The surface covered by this binder was a patch of strands and neighbouring loops on dynein axonemal intermediate chain 4 from gobies (Gobiidae), where leucines and isoleucines lay among charged side chains. The binder, a 73-residue miniprotein, met it with the first and third of its three helices.

Target sequence: MCIPQISINYIYLAGTRDGFIHLCSVFRPYFLETYEKHFLPVNSIEWSPFSPDLFLSCSSDWTVQLWRRDNPKPILGFSSSQTAVYGVRWSPKWPTVFAALKAEQLEIWDLKISILDPALVLKAGAVEFTSVQFCSEADTVVVGDTHGEVKVHQLHNLGVGSDGQVNNTQI

Starting design: QESILAVLIQPIIKEAEELANESSEDAEPYLQEIASLIKKLSSSKSEEEQIEILREIQRIMRKMKKAMKKKAQ

This is the structural model for those sequences.
């Protein structure tokens, strides 16, 4: 399934069931670039709201990948469980924070804390999660589930990192 | 605008140091390899080289954490 994303430029990203991601132009009949790492369906792709040359992708191959537009190889990959990732969303406030949506859990990653593990994990319990979105109040996420319910969660202590940029300013 | 690489270098070094503080004797080869890669990273001028080094650091950190889990069982 291709998931085209046209933001503010004539270029967009399209993911495939084979795990490819293509950089496309609405004006050209050919791919501008192809990003190869995923080996199962690409389920979601999102440009960074902070950097026009960064994007995240997620896949049934259990991984989230962070990419630069000008590099056919990912910067870093992320996984925490052996389950498909159905959605990925950037924090609108913190450039190193993103949500990864799985059926059994929502993961909040803060790369200033760890590149190995999510900073927070929210278990779905008896339902399966189906959608995620950050609110305009950047520290709040909205999660939808298989029962059609929507739950709101407030997040704390994100985007600061464990050493804290705050330490450089003194308390 | 600061690049994602510049933003992540110090946090990654800090996470590696935290793993080192939790490590045992069996983790020593992984720590030495990570330390070598961090030294290379700090002297690297090319973003492509920096990305390759960061990938390798992450790969080794995963191996080390996995080895520490296996021993703890």
């Amino acid at each position: 399934m291709c998931i085209p994303q046209i933001s503010i430029n004539y270029i967009y990203l399209a993911g495939t069931r084979d795990g490819f991601i293509h950089l496309c132009s609405v004006f050209r009949p050919y791919f501008l670039e192809t990003y190869e790492k995923h080996f199962l369906p690409v389920n979601s792709i999102e440009w960074s709201p902070f950097s026009p040359d960064l994007f995240l992708s997620c896949s049934s191959d259990w991984t989230v990948q962070l990419w630069r537009r000008d590099n056919p190889k990912p910067i870093l990959g992320f996984s925490s469980s052996q389950t498909a990732v159905y959605g990925v969303r950037w924090s609108p406030k913190w450039p190193t924070v993103f949500a990864a949506l799985k059926a059994e859990q929502l993961e909040i990653w803060d790369l200033k804390i760890s590149i190995l593990d999510p900073a927070l994990v929210l278990k779905a319990g008896a339902v399966e999660f189906t959608s995620v979105q950050f609110c305009s109040e950047a520290d709040t996420v909205v999660v939808g589930d298989t029962h059609g319910e929507v739950k709101v969660h407030q997040l704390h202590n994100l985007g600061v990192g464990s050493d804290g940029q705050v330490n450089n300013t003194q308390i | 605008q600061e690049s994602i690489l510049a933003v992540l270098i110090q946090p990654i070094i800090k996470e590696a140091e935290e793993l080192a503080n939790e490590s045992s004797e069996d983790a020593e080869p992984y720590l030495q390899e990570i330390a070598s890669l961090i030294k290379k990273l700090s002297s690297s001028k090319s973003e492509e080289e920096q990305i390759e080094i960061l990938r390798e650091i992450q790969r080794i950190m995963r191996k080390m954490k996995k080895a520490m889990k296996k021993k703890a069982q």

All structures and effects described here came from modelling, and none was checked by experiment. Each mutant was made from the best design so far, called the working design, and compared with it. Substitutions always refer to the binder.

## Mutant 1: K39→D, R55→S

K39, on helix 2, had no lasting contact with the target. R55, on helix 3, lay against target K73 and hydrogen-bonded to the backbone of K73 and P74. The mutant was predicted to bind more tightly and became the working design.

D39 stayed clear of the target, S55 only grazed target I75, and binder I51 gained a contact with target N71. Removing a positive charge beside a target lysine may have outweighed the lost hydrogen bonds, though neither substitution was tried alone.

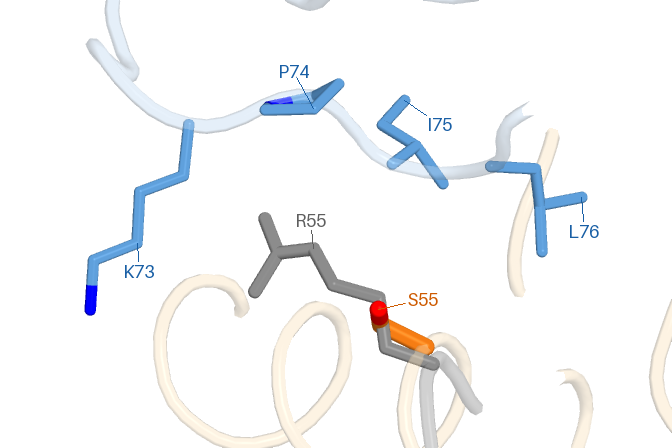
R55→S beside target K73, P74, I75 and L76, with the old side chain in gray, the new one in orange and target residues in blue. Each close-up shows one of several predicted models, with close polar atoms joined by dashes; the text goes by what most predictions agree on, which may be fewer bonds.

## Mutant 2: L8→F, E52→N

L8, on helix 1, rested against target L111, while E52, on helix 3, formed a salt bridge with target K73. The pair was expected to reduce affinity sharply and was dropped.

F8 reached target L66 as well as L111, and N52 hardly met K73. The ring may have been too bulky despite its extra contact, the lost salt bridge may have mattered, or both.

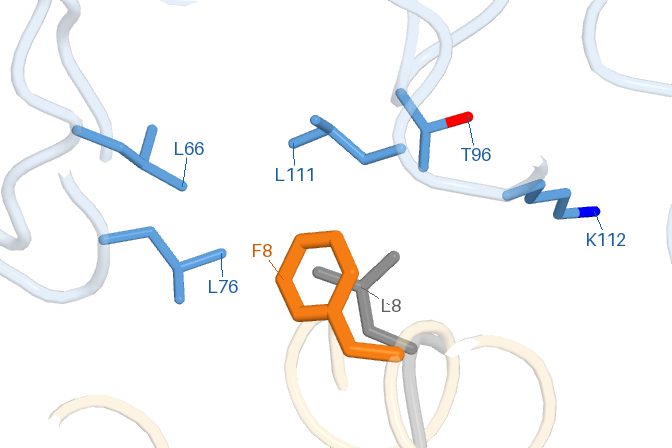
L8→F with target L66, L76, T96, L111 and K112.

## Mutant 3: P11→T

P11, in helix 1, sat against target K112. Threonine here was expected to enhance affinity, and it was carried forward.

T11 hydrogen-bonded to the backbone of target L111 and packed against L111, S114 and I115. Binder K14 traded target S162 for the backbone of K112, and binder L8 gained target L76, while I51 lost target N71. Unlike proline, threonine can donate hydrogen bonds, which probably suited this loop's exposed backbone. Removing proline may also have relaxed the helix.

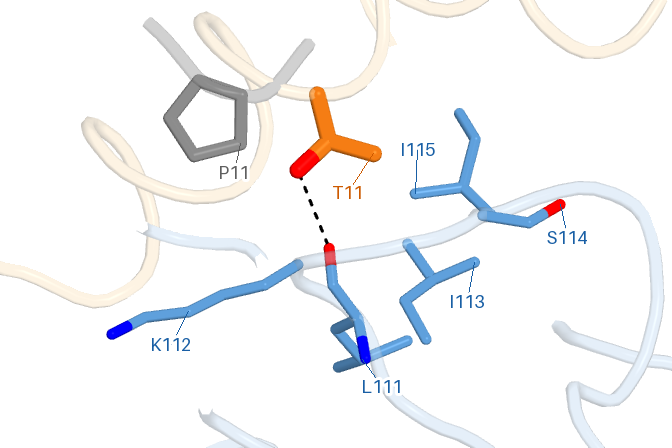
P11→T against the target loop from L111 to I115.

## Mutant 4: I4→M, E15→N, E47→D, R62→K

On helix 1, I4 touched target L54. E15 hydrogen-bonded to target S114 and the backbone of I115 and leaned on L116, but lay near the like charge of D117. On helix 3, E47 paired with target R68, and R62 skimmed target S79, I115 and L116. Predicted affinity was essentially unchanged, so the working design stayed.

M4 spread across target L54, L66, W90, T96 and L111, and N15 bonded to the backbone of target I113 and I115. D47 kept the salt bridge and K62 remained marginal. Binder K14 gained target I113, while binder L54 lost target L76. Gains and losses may have cancelled.

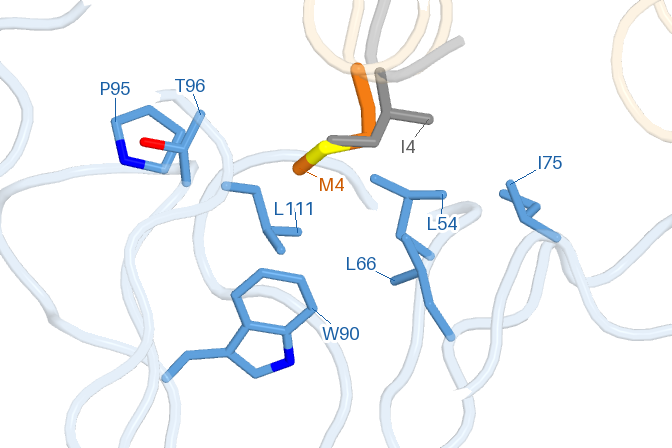
I4→M among target L54, L66, I75, W90, P95, T96 and L111.

## Mutant 5: I4→M, V7→I, I12→G, E15→N

All four positions lay on helix 1. I4 touched target L54, V7 brushed target T96, L111 and K112, and I12 rested on target I115. E15 engaged target S114, I115 and L116, close to D117. This combination was predicted to bind more tightly and became the working design.

M4 packed against target L54, L66 and W90, and I7 settled onto T96 and K112. N15 bonded to the backbone of target I113 and I115 and lay against S114. G12 nearly let go of target I115, which binder M61 now contacted. Fuller hydrophobic packing was a plausible cause. However, M4 and N15 had also appeared in mutant 4, so the difference could have come from I7, G12 or keeping E47 and R62.

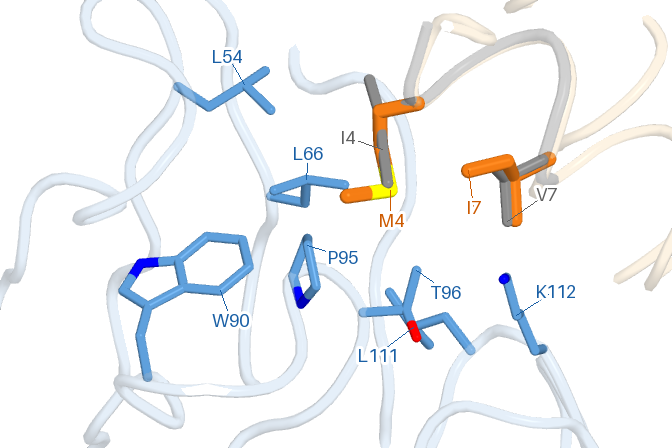
I4→M and V7→I with target L54, L66, W90, P95, T96, L111 and K112.

## Mutant 6: L5→I

L5, on helix 1, made only glancing contact with target I75. The substitution left predicted affinity about where it was and was not kept.

I5 packed more closely against I75, but exchanging similar hydrophobic side chains at the edge of the interface apparently mattered little.

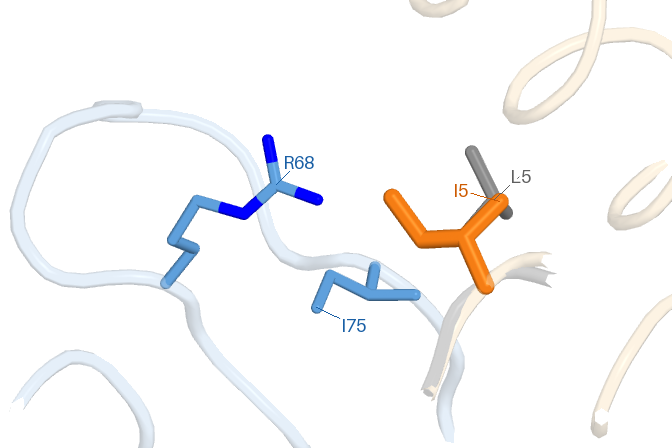
L5→I near target R68 and I75.

## Mutant 7: M4→D, N15→Y

M4 occupied the pocket of target L54, L66 and W90. N15 held the backbone of target I113 and I115 and touched S114. The mutant was predicted to bind far more weakly and was discarded.

Modelling gave no reliable placement for the binder, so its new contacts were unknown. Burying a carboxylate among hydrophobic residues is generally costly, and tyrosine may have been too large to sit against the loop. Either could have been responsible.

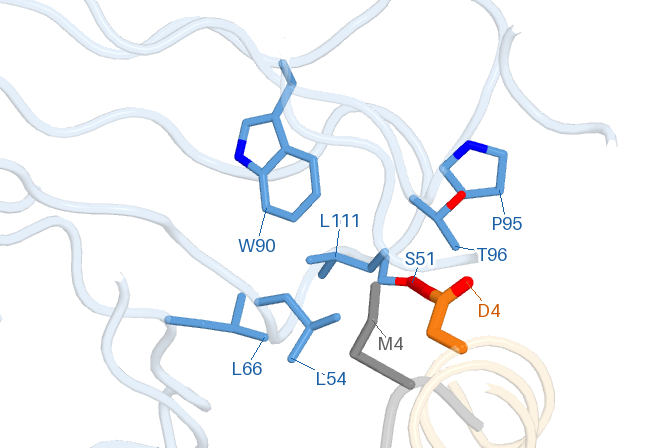
M4→D with target S51, L54, L66, W90, P95, T96 and L111.

## Mutant 8: E52→Q

By this stage, E52 only brushed target K73. No real change in affinity was predicted for glutamine, and E52 stayed.

Q52 made no persistent target contact, suggesting that the charge was dispensable here. This did not settle the cause in mutant 2, whose parent still had the salt bridge.

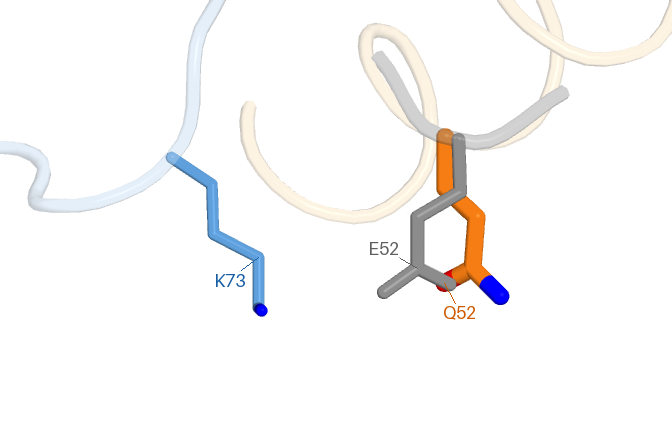
E52→Q beside target K73.

## Mutant 9: M4→F

M4 lay against target L54, L66 and W90. With phenylalanine, the binder was predicted to hold about as tightly, and methionine was retained.

F4 kept those partners and added target T96 and L111, but binder L8 lost target L76. The pocket seemed to accept a ring, perhaps at the expense of neighbouring packing.

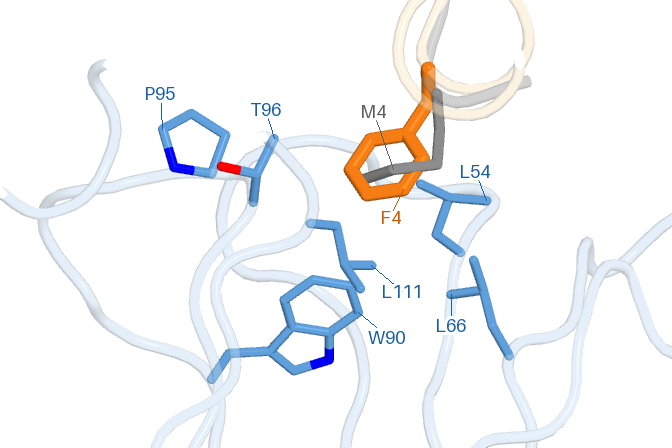
M4→F among target L54, L66, W90, P95, T96 and L111.

## Mutant 10: N15→D, E47→I

N15 bonded to the backbone of target I113 and I115, and E47 formed a salt bridge with target R68. Together the substitutions were expected to have little effect on affinity, and neither was adopted.

D15 hydrogen-bonded to target S114 and the backbone of I115 and touched L116, while I47 scarcely reached R68. Unless the two changes offset each other, the salt bridge contributed little and the loop accepted either small polar residue.

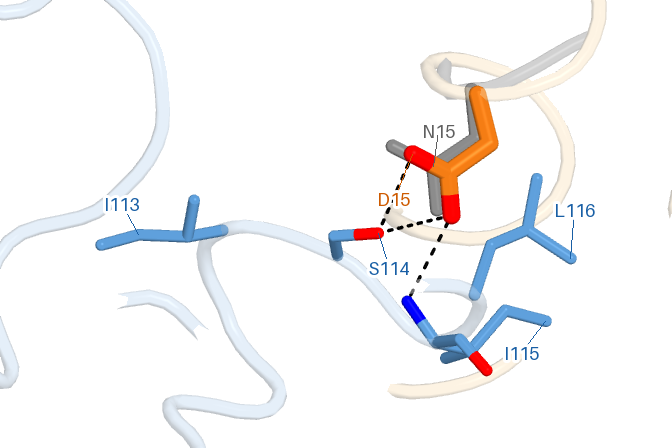
N15→D against target I113, S114, I115 and L116.

## Mutant 11: S55→I, M61→I

On helix 3, S55 grazed target L76, and M61 covered target I115 and L116. Weaker binding was predicted, and the working design stood.

I55 made only faint contacts with target P74, I75 and L76, and I61 kept L116 but lost I115. Binder Q58 also lost its packing on target I115, and K14 its bond to target I113, although N15 gained L116. The shorter, branched isoleucine probably followed the loop less well than methionine, but I55 may have contributed.

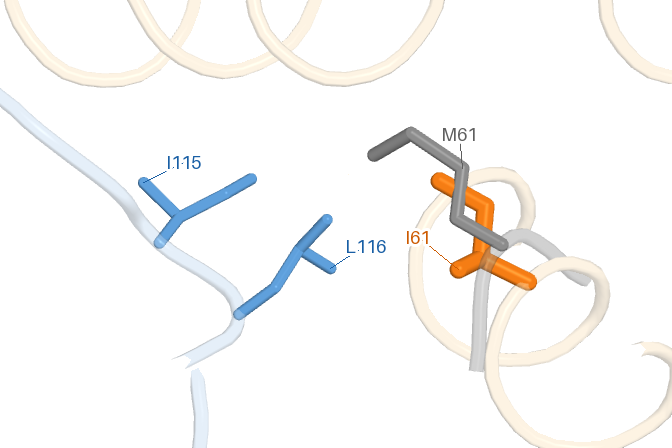
M61→I beside target I115 and L116.

## Mutant 12: I38→F, S43→Q, S46→D, R62→K

I38 and S43, on helix 2, and S46, in the following loop, had no stable target contacts. R62 hydrogen-bonded to the backbone of target G77. The mutant was predicted to bind much like the working design and was set aside.

The first three positions remained off the interface, and K62 bonded to target S79 instead. One hydrogen bond apparently stood in for another.

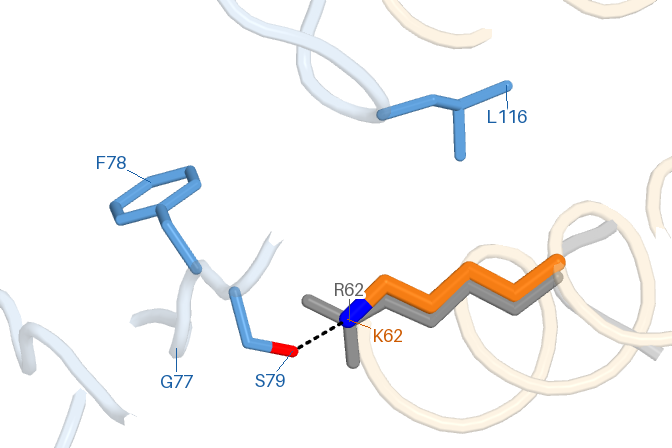
R62→K with target G77, F78, S79 and L116.

## Mutant 13: N15→P, E47→K, E52→D, M61→L

N15 held the backbone of target I113 and I115, E47 paired with target R68, E52 brushed target K73, and M61 covered target I115 and L116. These substitutions were expected to reduce affinity severely and were not kept.

No dependable bound structure emerged. Proline would remove the side-chain hydrogen bonds and could distort helix 1, while K47 would face a positive arginine. Both were plausible causes, but their effects could not be separated from those of D52 and L61.

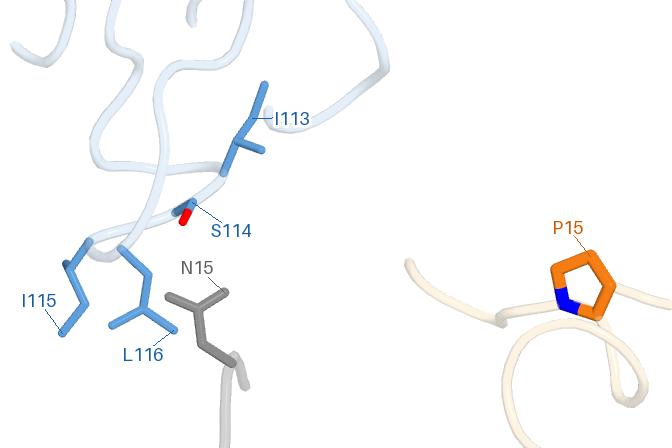
N15→P with target I113, S114, I115 and L116, the mutant laid onto the working design's pose.

## Mutant 14: M4→V, L8→Y

M4 contacted target L54, L66 and W90, and L8 contacted target L76 and L111. The mutant was predicted to bind more weakly, so both residues stayed.

V4 reached only target L54, while Y8 added L66 to its partners. Valine probably underfilled the pocket, and tyrosine may have crowded its site. As in mutant 2, a ring at position 8 accompanied a predicted loss, but again it came with a second substitution.

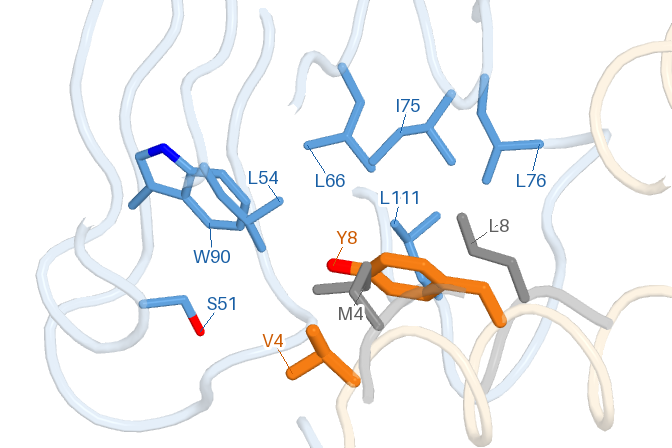
L8→Y and M4→V with target S51, L54, L66, I75, L76, W90 and L111.

## Mutant 15: L19→M

L19, on helix 1, lightly touched target L116. Methionine made no appreciable difference to predicted affinity and was not adopted.

M19 touched L116 just as lightly, so the position was probably too peripheral for this exchange to matter.

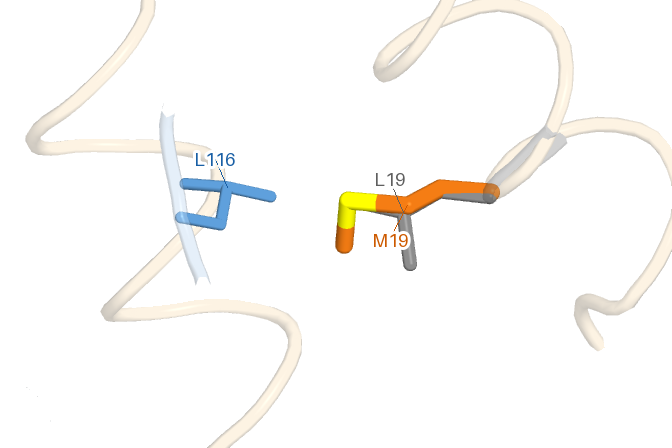
L19→M near target L116.

## The final design and what the target favored

The best design overall was mutant 5, carrying I4→M, V7→I, P11→T, I12→G, E15→N, K39→D and R55→S. It was predicted to bind far more tightly than the starting design, with a confidently modelled interface.

Final design: QESMLAILIQTGIKNAEELANESSEDAEPYLQEIASLIDKLSSSKSEEEQIEILSEIQRIMRKMKKAMKKKAQ

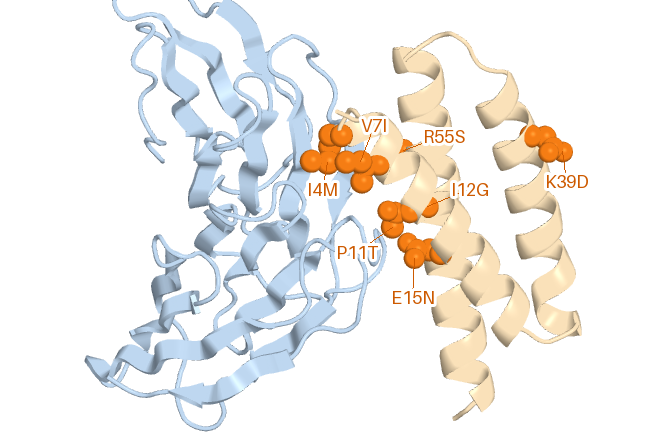
The whole final complex, with the target in pale blue, the binder in pale orange and side chains that differ from the start as orange spheres.

On helix 1, the predictions favored a large hydrophobic residue at position 4, methionine or phenylalanine, against target L54, L66 and W90, with aliphatic residues at 7 and 8 beside it. They also favored polar side chains that could bond to the backbone of the target's L111 to I115 loop. Threonine at 11 was the only gain traced to a single substitution, and it was flanked by K14 and by asparagine at 15, where aspartate also seemed tolerated.

On helix 3, the favored design placed I51 and L54 on target I75 and L76, Q58 between the backbones of target G77 and I115, and methionine at 61 over target I115 and L116. Serine appeared to suit position 55, and either arginine or lysine position 62. Salt bridges joined E47 to target R68 and K65 to target D117, though the first seemed expendable and the second was never varied.

The predictions argued against a charged or small residue at 4, rings at 8, proline at 11, tyrosine or proline at 15, lysine at 47, and isoleucine at 55 and 61. Apart from proline at 11, each of these warnings came from combined substitutions and so remained tentative.